# Shaping a minibinder against a PqqD family protein

The target is a PqqD family protein of the HPr-rel-A system from Aromatoleum, or possibly one domain of it: MTLSVLHGRAFVFSPQWRDEGVSVLFDSNSGDYWLLSPLAREIVRHATEAGPADASAMIRHVGTQAVVLDGVDSGEATIRRVIDELVQLSILAHT

The starting binder has 66 residues: MEEEEEAEEIVEEILELIAELRRSGELEELRRLGWIRKVRVRRRGRDWARVESLLNEFLEEVIRRR

Co-folded model of the target and the binder:
Amino acid sequence: MTLSVLHGRAFVFSPQWRDEGVSVLFDSNSGDYWLLSPLAREIVRHATEAGPADASAMIRHVGTQAVVLDGVDSGEATIRRVIDELVQLSILAHT
Amino acid sequence: MEEEEEAEEIVEEILELIAELRRSGELEELRRLGWIRKVRVRRRGRDWARVESLLNEFLEEVIRRR
């Protein structure tokens, strides 16, 4: 199953809050925005930078970001749940 | 309403949400458990790219000061 940024989105990321690592994702095409966890931010950032990606490859890549995601549950099940949420929110899409 | 005022309103909305989530303990849950919170302003006819640029400037300043 391949994942990509939903067609028609023009995402921009805010800086991360220092202590919590949360950030804002803003879509300049629709004016929608979301508050993202550090894990969600890394997933969307990877999808944006790498383009269409296999879900397993994304899970492996994000799992190697332990230093950035200190104290965050970054297990495979959690990453799959966050991906599903991002698809439900129309941030990512299965392609 | 001008784009600068729109961006300032969005920043205030985000800061209020973060403050509320801190008080309830939900911000730590969001961080640790990987949750996403949708916060949305739906206004037709806006130049959202210009609003986005101003929003990032305001958030950069606010976040840096903390």

The binder's strand pairs with the target's strand at Y33 and L35, and its I36 sits among target W34, L36, A40, E85, L86 and L89. Helix 1 lies against target W17, V24 and Y33, helix 2 reaches target E20, P38 and R81, and helix 3 covers target V12, P15 and F26.

All structures and binding effects here come from computation, not measurement. Each mutant is built on and compared with the reference, the best design so far. Residues belong to the binder unless marked as the target's.

## The strand and its neighbouring helices

What happens with E13F and R32F together? E13, in helix 1, hydrogen-bonds to target Y33, while R32, in helix 2, makes a backbone hydrogen bond with target D73. The mutant scores below the reference, and its position on the target is uncertain. Phenylalanine cannot supply E13's hydrogen bond, though either edit could be responsible.

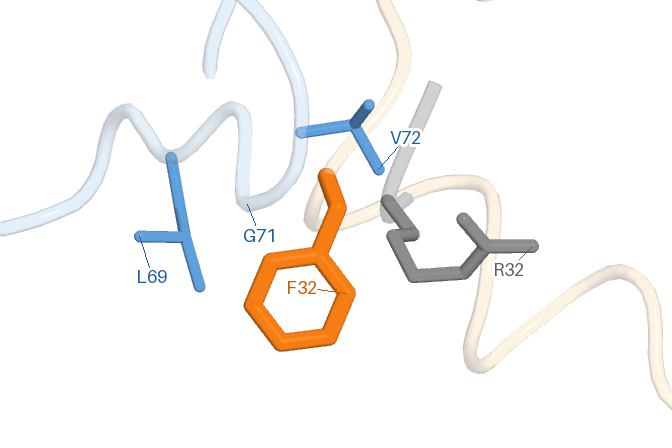
R32F beside target L69, G71 and V72, with the old side chain gray, the new one orange and target residues blue, as in all close-ups. Each close-up shows one of several predicted models, with close polar atoms joined by dashes; some don't hold up in repeat predictions, and the text doesn't count them.

How does R32D fare alone, given that R32 holds target D73 through its backbone? Predicted binding is greatly reduced, and no reliable pose emerges. An aspartate may be repelled by target D70 and D73, and it also suits helices poorly.

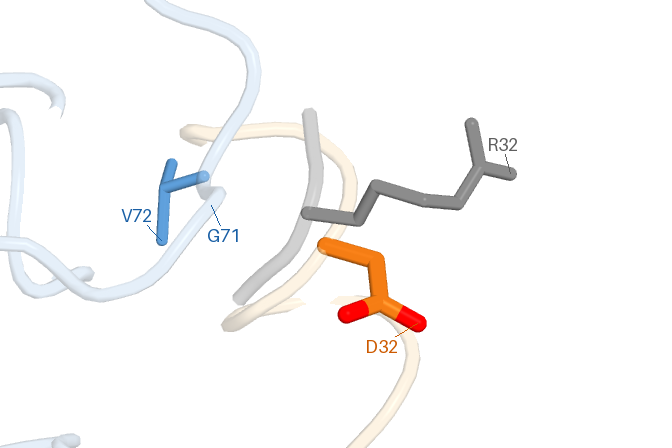
R32D near target G71 and V72.

What about R40L, at a strand position that only brushes target D32 and Y33? The mutant comes out far behind in the prediction, with no dependable placement. Such light contacts do not explain so large a loss.

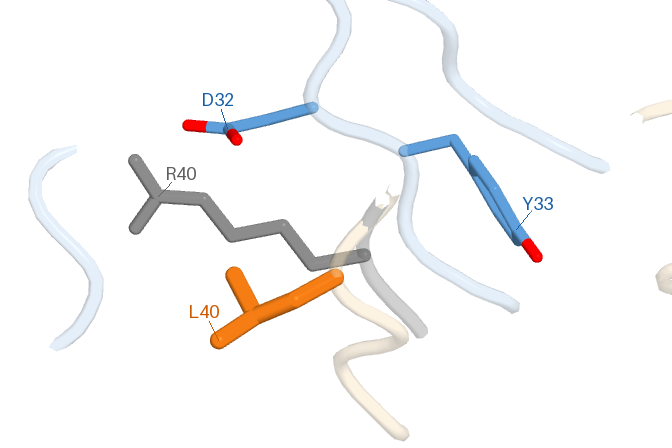
R40L near target D32 and Y33.

L15, in helix 1, grazes target W17, and the strand's K38 rests on target W34. Where do L15K and K38R lead? The modelled interaction gets much weaker, and the pose is unresolved. K38R keeps its charge, so burying a lysine at 15 is the likelier problem, though the pair does not separate them.

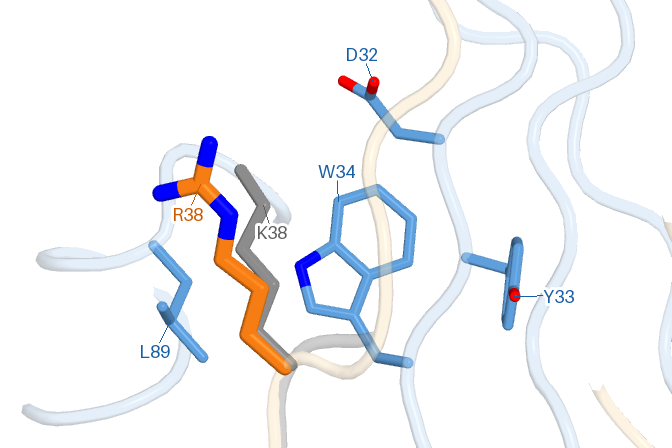
K38R with target D32, Y33, W34 and L89.

R37 and V39 pair through their backbones with target L35 and Y33, and W48, in helix 3, lies on target F26, S28, S30 and G31. What do R37I, V39L and W48K do together? The mutant is inferior by the score and has no trustworthy pose. Losing tryptophan's broad ring may be the cost, but no edit is isolated.

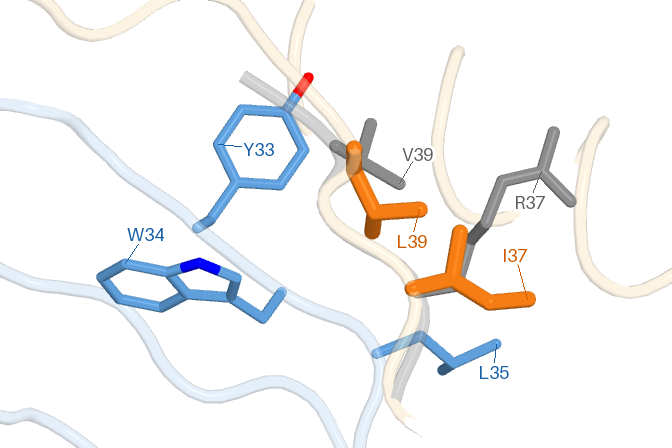
V39L and R37I along target Y33, W34 and L35.

What follows from L33G and K38G, where the backbone of helix 2's L33 bonds to target R81 and K38 lies on target W34? Predicted binding is about unchanged. G33 keeps the backbone bond, which needs no side chain, while G38 only skims the target. L17 takes over from L30 on target L35, so rearranged packing may compensate.

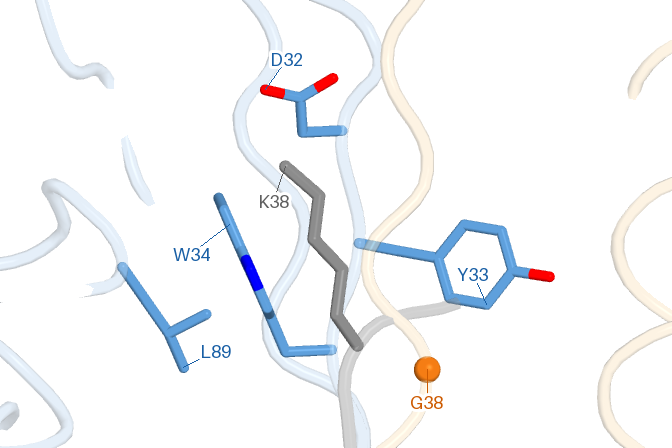
K38G with target D32, Y33, W34 and L89.

## Helices 2 and 3

How does the pair L33R and L55V compare? L33 supplies the backbone bond to target R81, and L55, in helix 3, rests on target F26. The mutant scores above the reference and replaces it. Both contacts persist, and N56 now hydrogen-bonds to the backbone of target F13 and touches target S14, although some other packing is lost. The smaller valine may let helix 3 settle differently.

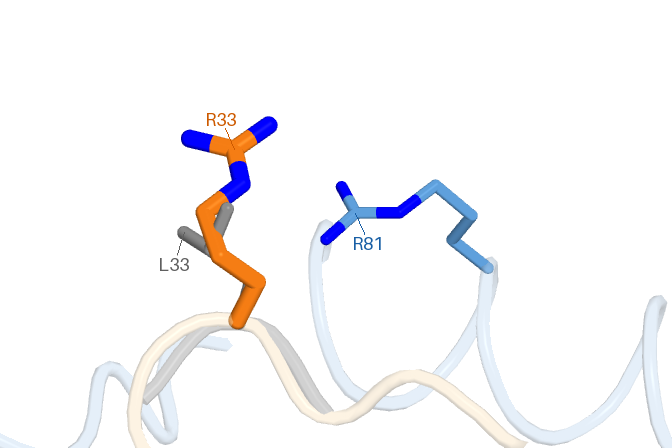
L33R beside target R81.

What if R33L restores leucine at that backbone bond to target R81, while V41L enlarges a strand residue that hardly meets target D32? The mutant scores about level, so the reference stays. The bond survives and L41 leans on target D32. This hints that L55V mattered more than L33R, unless V41L masks a loss.

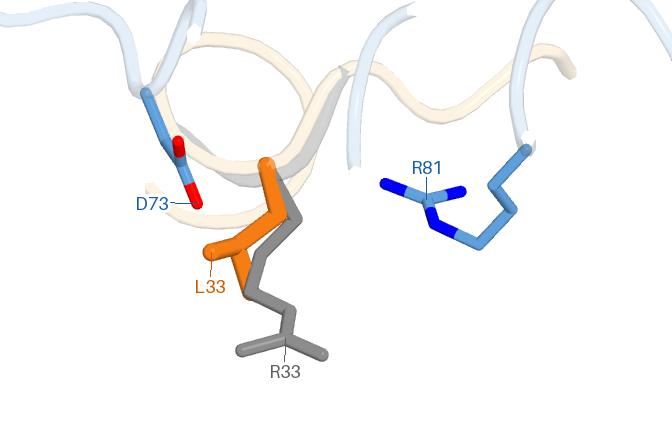
R33L near target D73 and R81.

The backbone of loop residue G34 bonds to target S37, R37 pairs with target L35, and helix 3's E52 lies on target V12 and F26. What comes of G34A, R37P and E52L? There is little change in the prediction. A34 loses its bond, and P37, which has no backbone NH, loses the pairing. L52 meets target F26 and S28, and this nonpolar packing may offset those losses.

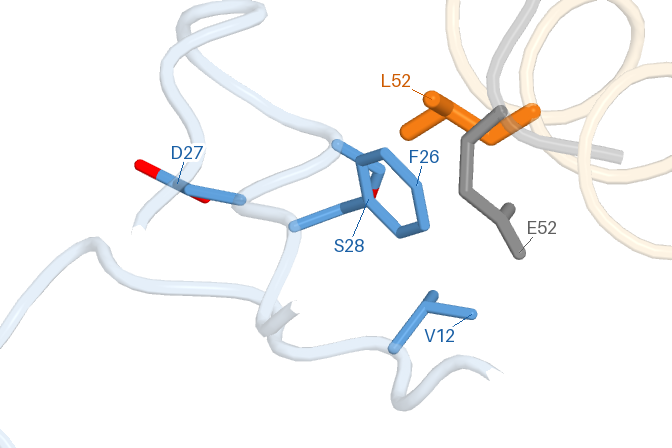
E52L with target V12, F26, D27 and S28.

In helix 2, L27 touches target E20 and V22, while R31 lies on target E20 and P38 and bonds to the backbone of target D70. How do L27N and R31F perform? The modelled interaction gets weaker. N27 only grazes target E20, F31 rests on target P38 and V72 without the hydrogen bond, and the backbone bonds at 32 and 33 disappear. Helix 2 seems less firmly held.

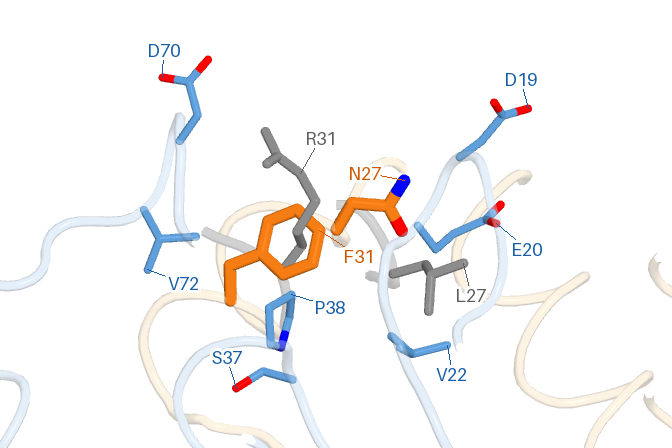
R31F and L27N among target D19, E20, V22, P38, D70 and V72.

What does E52V do alone, where glutamate lies against target V12 and F26? Predicted binding is improved, and this mutant becomes the reference. Valine keeps both contacts, and I14 also reaches target F26. Removing a charge from this nonpolar patch probably helps, which also fits the possible compensation by L52.

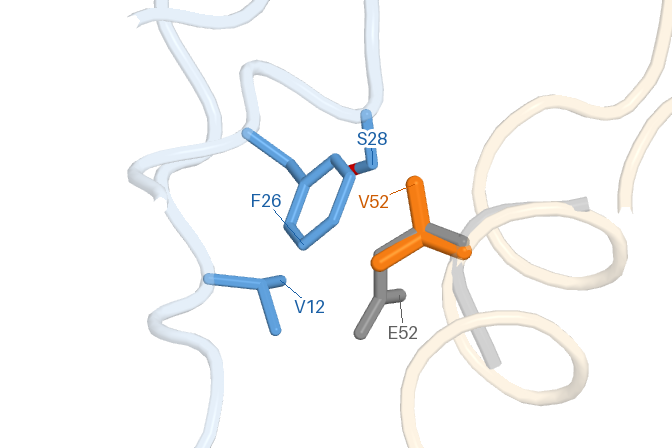
E52V with target V12, F26 and S28.

## Along the target's strands and loops

In the reference, R40 now pairs with and lies against target Y33, and I63, in helix 3, touches target P15, Q16 and W17. What is the effect of R40Y with I63V? The score hardly moves. Y40 only brushes target Y33, and the shorter V63 lets go of target Q16. Arginine is thus not essential at 40 in this setting, which leaves R40L's loss unexplained.

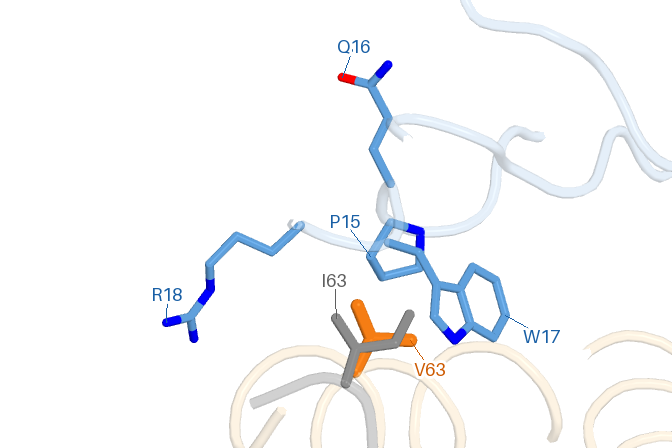
I63V beside target P15, Q16, W17 and R18.

How about R32V, at the backbone bond to target D73, with A49L, at a helix 3 position just within reach of target S28? Predicted binding stays much the same. V32 keeps the bond and L49 settles against target S28. Position 32 apparently can do without a positive charge, so D32 more likely suffered from its own properties.

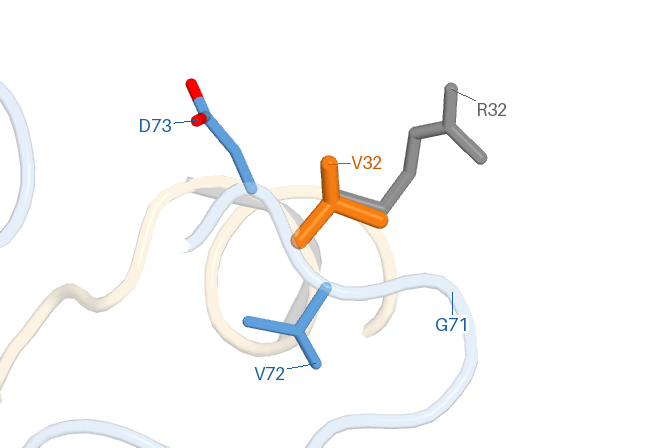
R32V near target G71, V72 and D73.

V39 pairs with target Y33 and touches target W34, while V55 rests on target F26. Where do V39K and V55A leave the design? It comes out roughly even in the prediction. A55 still reaches target F26, but K39 makes no lasting contact. Packing shifts elsewhere, and the contacts do not show why losing the pairing costs so little.

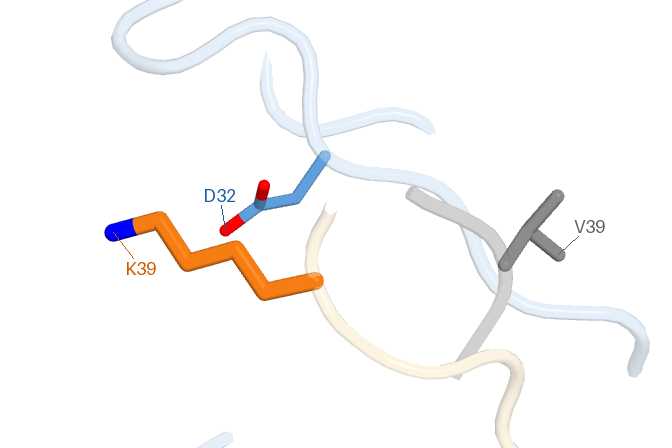
V39K near target D32, with the old binder laid onto the new pose.

I14, in helix 1, sits among target W17, V24, F26 and Y33, and K38 lies on target W34. What do I14R and K38T bring? The mutant scores far below the reference, with no credible pose. Since even glycine was tolerated at 38, the likelier cause is a charge pushed into the aromatic pocket around 14.

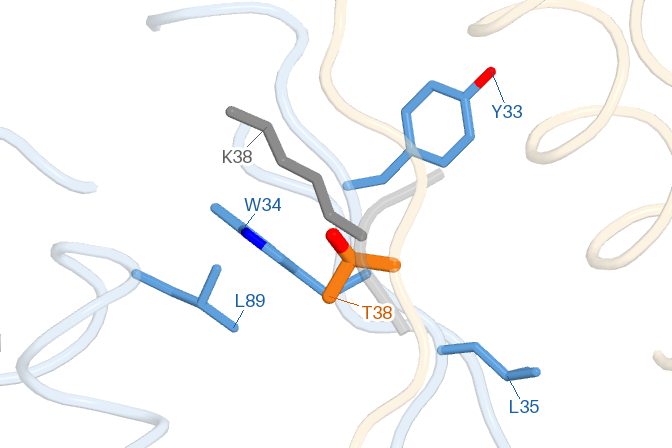
K38T with target Y33, W34, L35 and L89.

What happens with R31E and V55P? R31 touches target E20, P38 and V72 and bonds to the backbone of target D70, while V55 meets target F26. Predicted binding is sharply reduced, and the placement is uncertain. Glutamate would face an acidic region and proline probably disrupts helix 3, so either could suffice.

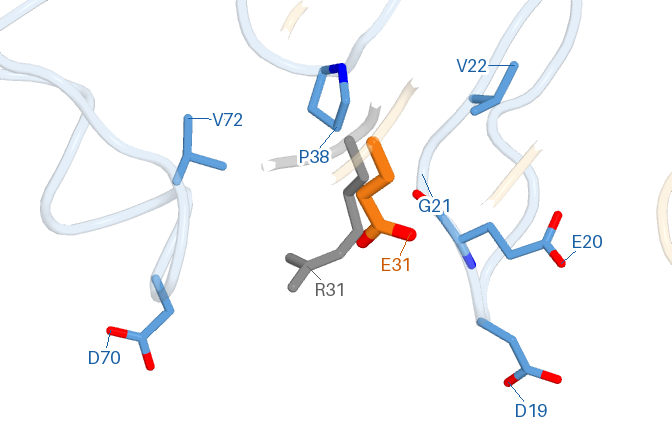
R31E among target D19, E20, V22, P38, D70 and V72.

## Around target L35 and L36

L30, in helix 2, touches target L35 and S37, while V39 pairs with target Y33 and lies against it and target W34. How do L30M and V39L fare? The mutant is superior by the score and becomes the reference. M30 extends to target V22 and L36, and L39 adds target L35 while keeping the pairing. Longer nonpolar side chains probably fill this surface better, though the credit cannot be divided.

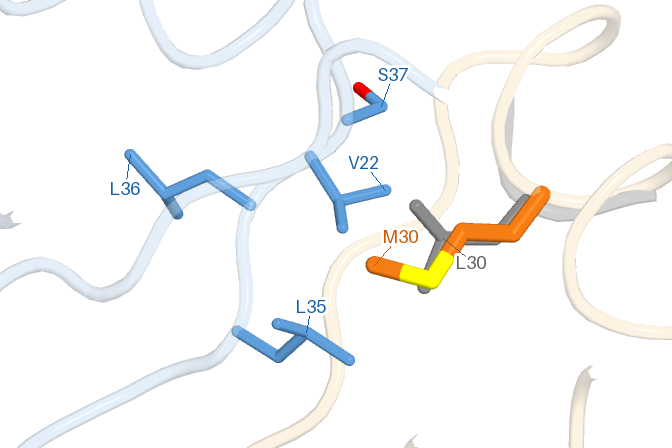
L30M with target V22, L35, L36 and S37.

What results from L21G, I36Y and I63V? L21, in helix 1, grazes target L35; I36 sits among target L36, A40, E85, L86 and L89; and I63 touches target P15, Q16 and W17. The mutant comes out behind in the prediction. G21 loses contact, Y36 trades target A40 for a bond to the backbone of target E85, and V63 leaves target Q16. As I63V appeared in a neutral mutant, the bulky tyrosine or a helix loosened by glycine seems the likelier cause.

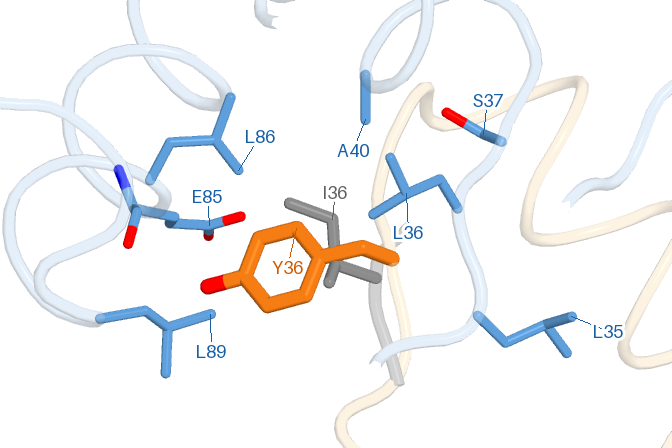
I36Y among target L36, A40, E85, L86 and L89.

E3, in helix 1, has no stable target contact, R37 pairs with target L35, and K38 rests on target W34. What do E3D, R37I and K38R achieve? The modelled interaction gets stronger, making this the new reference. D3 stays clear of the target, R38 keeps target W34, and I37 now packs against target L35 as well as pairing with it. Isoleucine suits strands and may explain the gain. R37I and K38R both appeared in losing mutants, so their companions or the earlier background probably caused those losses.

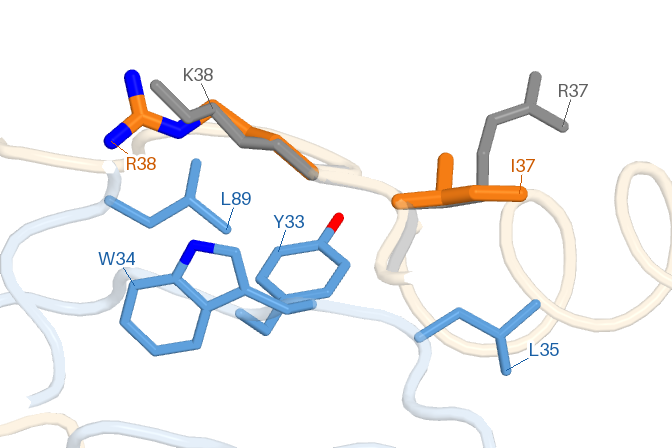
K38R and R37I with target Y33, W34, L35 and L89.

## The whole interface

This last mutant is the best overall, scoring far above the start with a confidently predicted interface. It carries E3D, L30M, L33R, R37I, K38R, V39L, E52V and L55V: MEDEEEAEEIVEEILELIAELRRSGELEEMRRRGWIIRLRVRRRGRDWARVVSLVNEFLEEVIRRR

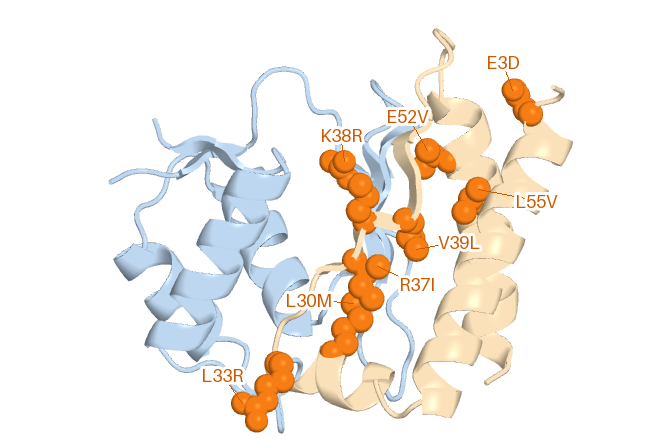
The final complex, with the target pale blue, the binder pale orange and side chains that differ from the start as orange spheres.

The predictions favor a strand paired with target Y33 and L35, with nonpolar side chains around it: isoleucine at 36 and 37, leucine at 39 and methionine at 30. They favor compact nonpolar residues at 52 and 55 over target F26, along with keeping I14 in its aromatic pocket, W48 near target S28 and R31 facing the acidic loops. Position 33 works through its backbone and accepts varied side chains.

The edits to avoid are R32D and R40L, each costly alone in the prediction. Evidence from combined edits also argues against charges at 14, 15 and 48, losing arginine at 31, tyrosine at 36 and proline within helix 3.